User: The target is a putative ABC transport ATP-binding subunit from Acetobacter.

Target sequence: MPALFSASGALEEDAIQSALESLTLFGIPQLAMQAMDELSGGQRQLVGLAQALSRKPQALLLDEPLSALDLHHQFAVMDILRRESAAHQLVTVLVLHDLNIALNMTDFVTVLHDGQMVASGPPTAVLTPELLRDVYRVHARVEEGADGKKFVSVDGIA

Starting minibinder: MSSYEEEVESLEDLIEAIVDRGKKNVVVLLPFDDEDPEELSKELLRRLAEALKENGIEVASIKDYIVPQGL

Co-folded model of the target and the binder:
Amino acid sequence: MPALFSASGALEEDAIQSALESLTLFGIPQLAMQAMDELSGGQRQLVGLAQALSRKPQALLLDEPLSALDLHHQFAVMDILRRESAAHQLVTVLVLHDLNIALNMTDFVTVLHDGQMVASGPPTAVLTPELLRDVYRVHARVEEGADGKKFVSVDGIA
Amino acid sequence: MSSYEEEVESLEDLIEAIVDRGKKNVVVLLPFDDEDPEELSKELLRRLAEALKENGIEVASIKDYIVPQGL
Repeated sequence: MPALFSASGALEEDAIQSALESLTLFGIPQLAMQAMDELSGGQRQLVGLAQALSRKPQALLLDEPLSALDLHHQFAVMDILRRESAAHQLVTVLVLHDLNIALNMTDFVTVLHDGQMVASGPPTAVLTPELLRDVYRVHARVEEGADGKKFVSVDGIA
Repeated sequence: MSSYEEEVESLEDLIEAIVDRGKKNVVVLLPFDDEDPEELSKELLRRLAEALKENGIEVASIKDYIVPQGL
């Protein structure tokens, strides 16, 4: 069963076209004709994301959407989500572990610790040395590289 | 049971950021700790989806469209 057809068992022609457009956006139109059990975990994740975007939502809520992806696809997904947000008023809310993605590719961060949202705001206002010490239990700071990208520099455990 | 009530202020900050301040690329960070972060993230996203829908925002998630492995 092709990946696009296995989600519903039967697709309308407009839905098939929208799903193909979304797969093409992610550079994977060839996956439309492959069976879901032939896809890697990362490929399934990309197909699922493309299917979700094909519905043209106003908000997309993603629970650890990068965890099954290699580095190339992690950045590809983030680039596409940022472009879709800019072009189509799409809001994305992602649950992640990666601090550097939060620093460089997002405009609002909240931190969940011990069942509580303990800090919220712009990434650099949230990811302070004090929060990294108290919540992540590391001595660390945010630094800026020569290209203007920010990263967490860890000096050791706290 | 009162964990949802204690998190209302933080959820309201997310809703305000999205609905009122126009934030588009929002992240919830989960530090690795002793709690079960999958259950916490699922509950948070469920509550956020409900709140956004109440504000007239059409929401989607990958879970709604991915066929479970093994089918």

Reply: All structures and binding effects here are computed, not measured.

User: Does the first design, with binder swaps L11I, A17P and N25D, favour or disfavour binding?

Reply: It is predicted to disfavour binding, so the start remains the reference. Binder Asn25 pairs its backbone with target Asp107 and Phe108. Asp25 loses that pairing and brings a like charge near Asp107. Binder Pro17 still meets target Phe108, though proline may strain its helix.

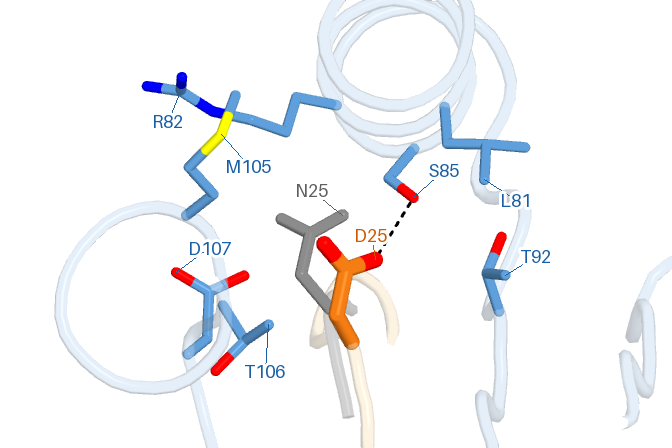
N25D beside target Ser85 and Asp107, with the old side chain gray, the new one orange and target residues blue. Each close-up shows one of several predicted models, with close polar atoms joined by dashes; the description keeps to bonds found in a majority of the models.

User: Is the effect of L11H, L29I, L30M and I62L positive, negative or null?

Reply: Negative, as modelled. The pose shifts, and the binder's strand appears to slip by one residue. Its Met30 takes Leu29's former place against target Leu99, Ala102 and Val109, while its Ile29 pairs with target Leu94 and Leu96.

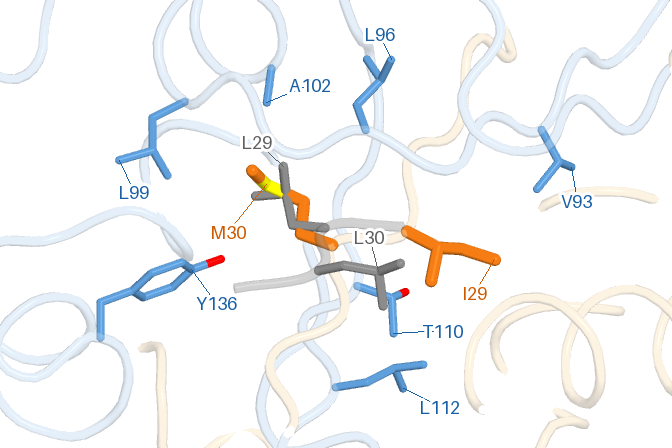
L29I and L30M among target Val93, Leu96, Leu99 and Leu112.

User: What is the net effect of L11F, K23E, D33E and A60V?

Reply: No net effect is predicted. Binder Val60 adds packing on target Ala52, Arg55 and Leu60, but binder Glu23 puts an acid beside target Asp107, where lysine sat. These changes may cancel.

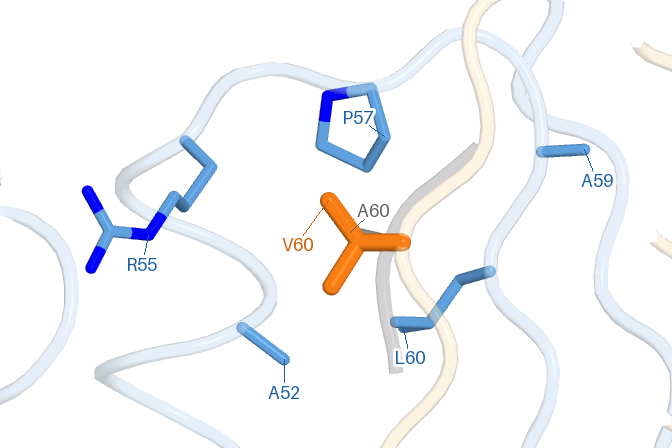
A60V with target Ala52, Arg55, Pro57 and Leu60.

User: Do A17V, L30K, E58R and Q69W hurt binding?

Reply: No, predicted binding is essentially unchanged. Binder Lys30 trades leucine's packing on target Val95 and Leu112 for a salt bridge to Glu64. Both it and binder Arg58 preserve their backbone hydrogen bonds, which may explain the tolerance.

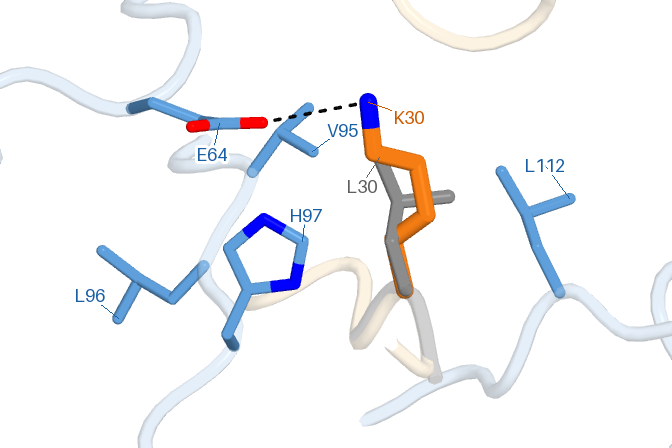
L30K near target Glu64, Val95 and His97.

User: Suppose someone swaps in V27I, F32L, E35N and E58L. Is that an upgrade?

Reply: No, a predicted downgrade. The pose moves, and binder Ile27 pairs with target Thr92 and Leu94 instead of Phe108 and Thr110. The larger side chain may fit poorly where valine met target Leu96 and Thr106, though no swap is isolated.

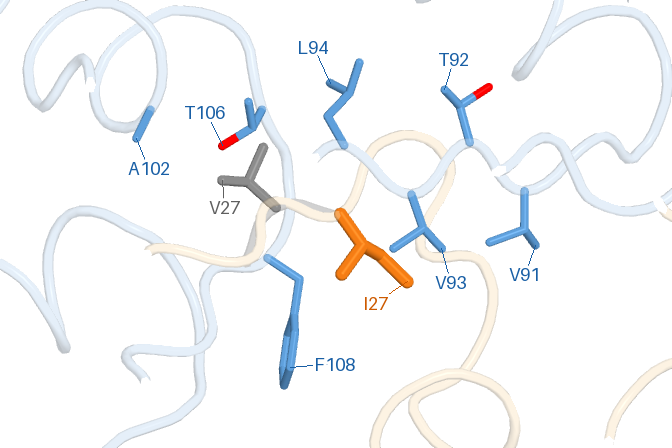
V27I with target Thr92, Val93, Leu94 and Phe108.

User: Comment on whether L14R, L30I, E35Y and V67T favour or disfavour binding.

Reply: They disfavour it in the predictions. Binder Arg14 keeps target Phe108 but loses leucine's contacts with Thr110 and Met117, a patch that probably prefers a nonpolar partner. Binder Ile30 only grazes the target, without the former backbone bonds to its Leu96 and His97.

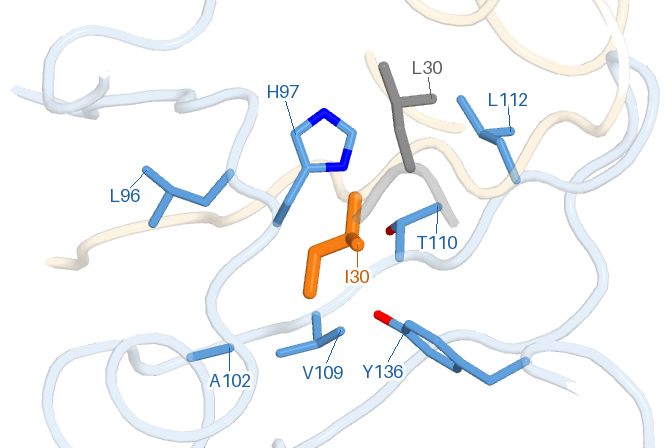
L30I beside target Leu96, His97 and Leu112.

User: Are L11V, L29F, L45E and E58F positive, negative or null for affinity?

Reply: The computed effect is negative. Binder Leu45 rests against target Asp63 and Val95, and glutamate there probably repels Asp63. Binder Phe29 reaches further across the target than leucine, but its neighbour Leu30 loses its backbone bonds, perhaps through crowding.

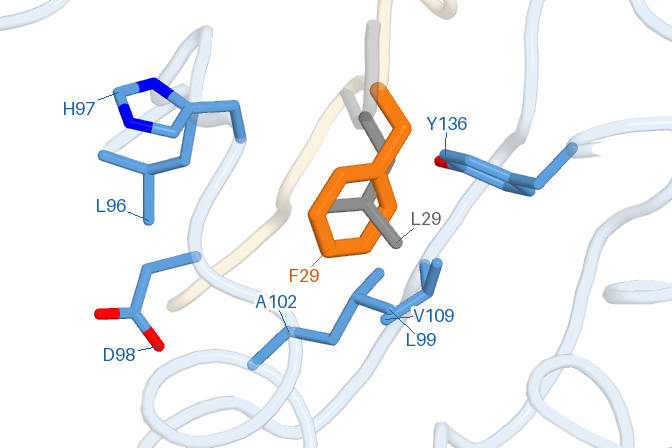
L29F among target Leu96, His97, Leu99 and Ala102.

User: What is the net effect of giving the reference F32M, L45A and E58M?

Reply: A predicted net loss. The binder's Met32 and Met58 retain the old contacts, whereas its Ala45 no longer reaches target Asp63 or Val95. Lost packing from the second helix is a plausible cause.

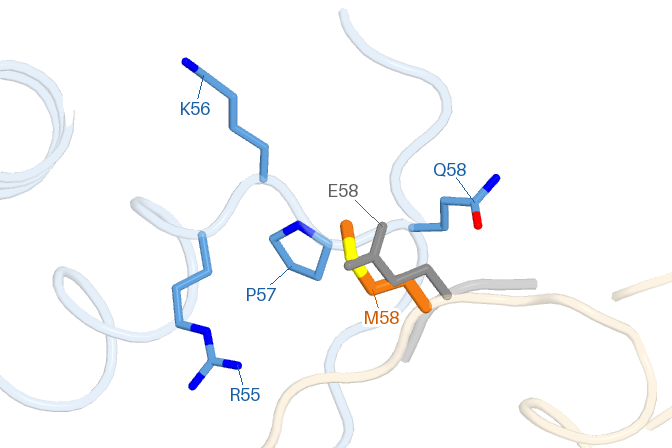
E58M beside target Pro57 and Gln58.

User: Do V27E, P31Y, L44A and S61W hurt binding?

Reply: Yes, predicted binding suffers badly. The pose changes, and binder Glu27 loses valine's packing and backbone pairing, plausibly because charge is unwelcome beside target Leu96. Binder Tyr31 leaves proline's site at target Val111, Val135 and Tyr136, and binder Ala44 loses target Met117.

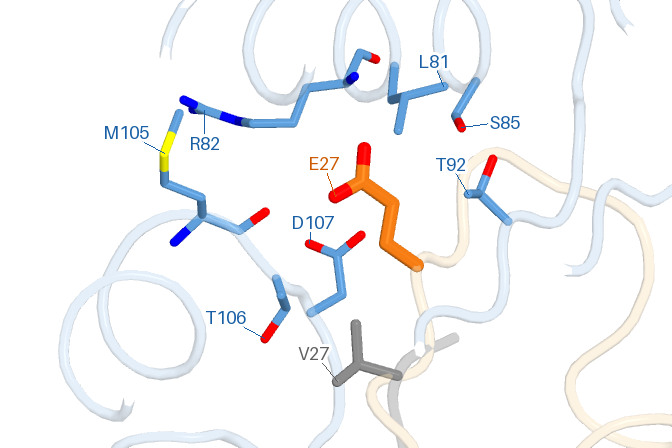
V27E near target Thr92, Thr106 and Asp107, with the old binder laid onto the new pose.

User: Would Y4E, L30I and P37S be an upgrade?

Reply: Yes, a predicted upgrade, and this design becomes the reference. Binder Ile30 keeps leucine's backbone bonds and its packing on target Val95, His97 and Leu112. Binder Glu4 and Ser37, like their predecessors, make no lasting contact, so the contacts don't readily explain the gain.

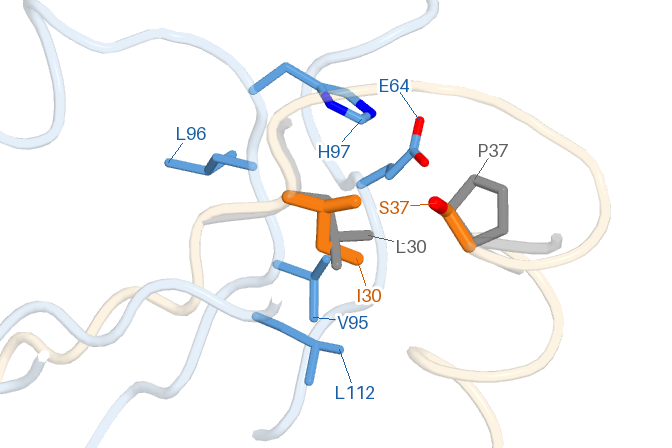
L30I and P37S with target Val95, His97 and Leu112.

User: Do E7Y, K24L and A60Y favour or disfavour binding?

Reply: They are expected to disfavour it. Binder Leu24 loses lysine's hydrogen bonds with target Ser85, Thr92 and Asp107 as the pose shifts. Binder Tyr60 adds packing on target Ala52 and Arg55, apparently without compensating.

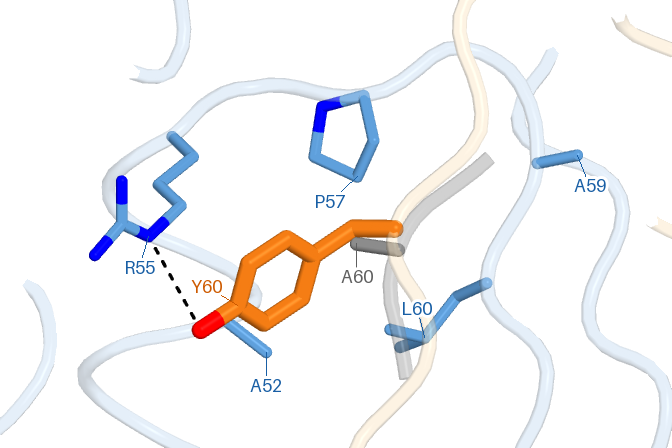
A60Y with target Ala52, Arg55 and Pro57.

User: Is the effect of N25R, D34E and K42E positive, negative or null?

Reply: Null, as computed. Binder Arg25 keeps the backbone pairing and exchanges a hydrogen bond to target Ser85 for one to the Met105 backbone. Binder Glu34 gains hydrogen bonds to target Asp114 and Gly115, possibly offset by repulsion from that aspartate.

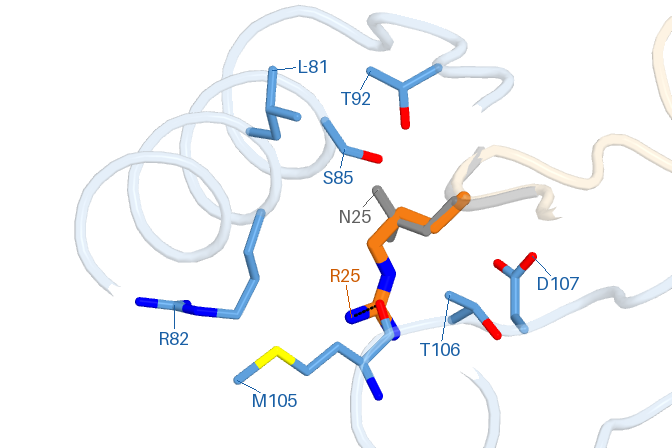
N25R beside target Ser85, Met105 and Asp107.

User: What is the net effect of K24E, N25D and D33S?

Reply: A net loss in modelled binding. The binder's Glu24 and Asp25 give up backbone pairing with target Thr92, Asp107 and Phe108. Both designs containing N25D lose that position's pairing, suggesting aspartate suits it poorly.

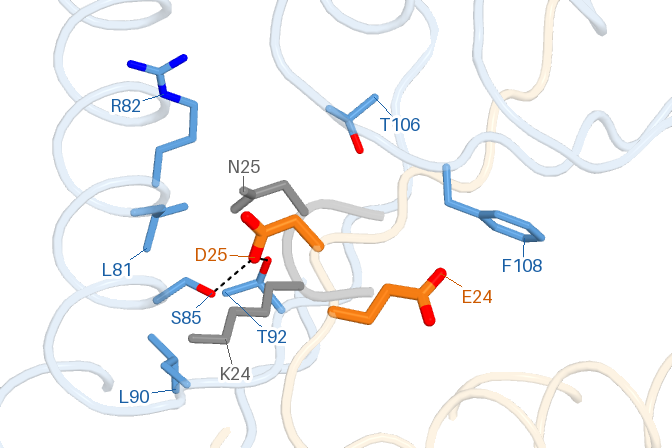
N25D and K24E near target Ser85, Thr92 and Phe108.

User: Do S10T, V28I, L40V and E58K hurt binding?

Reply: No, they are predicted to help, and all four join the reference. Binder Ile28 retains valine's backbone pairing while trading target Thr110 for the more hydrophobic Leu112, which binder Val40 also reaches. Binder Thr10 settles against target Met117, and binder Lys58 adds a hydrogen bond to the backbone of target Arg55. No single swap can take the credit.

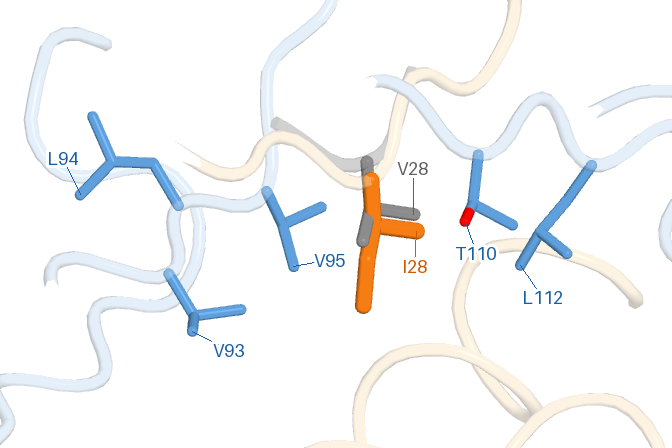
V28I among target Val95, Thr110 and Leu112.

User: Suppose D13N, I28T and L48F go in. Is that an upgrade?

Reply: No, a large predicted downgrade. The pose shifts, with binder Thr28 pairing to target Phe108 and Thr110 instead of Leu94 and Leu96. Its hydroxyl may suit the nonpolar site at target Val95 less than valine or isoleucine does. Binder Asn13 loses the hydrogen bond to target Ser120, and binder Phe48 loses leucine's close fit against target Leu61 and Val93.

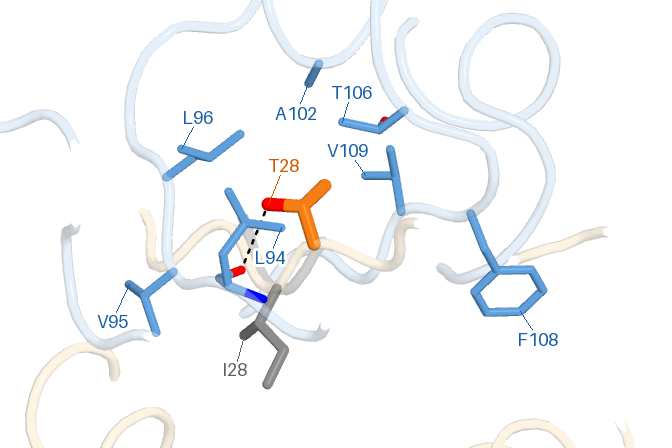
I28T with target Leu94, Leu96, Thr106 and Phe108.

User: Comment on whether E6I, D36A and Y65M favour or disfavour binding.

Reply: They do neither in the predictions, so the reference stands. Binder Ile6 still touches target Gln116, without glutamate's hydrogen bond. Binder Ala36 stays on target Asp114, and binder Met65 keeps target Gln51 while adding Ala52.

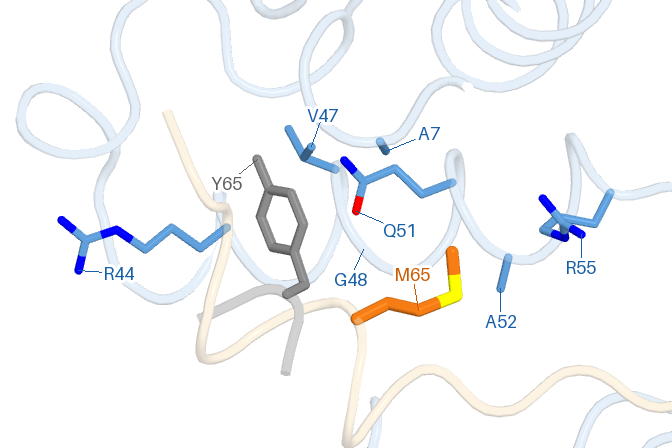
Y65M near target Gln51, Ala52 and Arg55.

User: Are N25R, F32H and Y65W positive, negative or null for affinity?

Reply: Negative, by prediction. Binder His32 loses phenylalanine's packing on target His97, and binder Trp65 moves from target Gln51 to Leu49 and Leu62. Binder Arg25 keeps its backbone pairing, as in the earlier neutral design, so the other swaps are likelier causes.

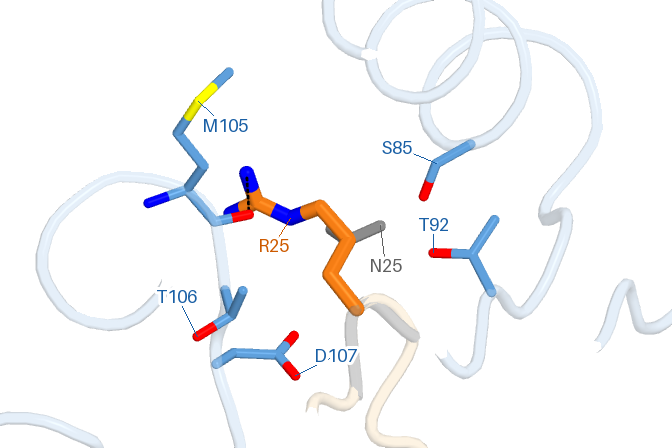
N25R with target Ser85, Thr92, Met105 and Thr106.

User: Which design is best overall, and what does this target want?

Reply: The best predicted binder carries Y4E, L30I and P37S together with S10T, V28I, L40V and E58K. It improves on the start, and its interface is modelled with confidence.

Final sequence: MSSEEEEVETLEDLIEAIVDRGKKNVVILIPFDDEDSEEVSKELLRRLAEALKENGIKVASIKDYIVPQGL

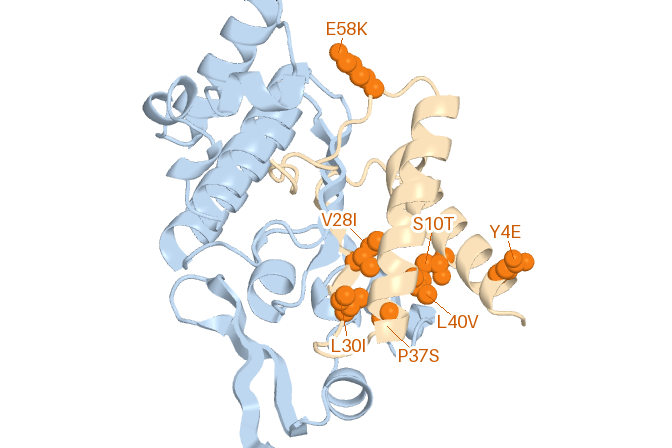
The final complex, with the target pale blue, the binder pale orange and side chains that differ from the start as orange spheres.

The predictions chiefly favour keeping binder residues 24 to 30 paired, backbone to backbone, between target segments Thr92 to Leu96 and Asp107 to Leu112. Every design that shifts the pose fares worse. On the binder, they favour Lys24, asparagine or arginine at 25, then an aliphatic run of Val26, Val27, Ile28, Leu29 and Ile30, followed by Pro31 and Phe32.

Around that strand, they favour binder Leu45 and Leu48 against target Leu61, Val93 and Val95. Binder positions 58 and 60 hold their backbone pairing with varied side chains, leaving room to experiment.

Because the swaps come in groups, the cautions are inferences. The predictions favour avoiding acids at binder positions 24, 25, 27 and 45, threonine at 28, a shortened side chain at 45, and extra bulk at 27, 29 or 48.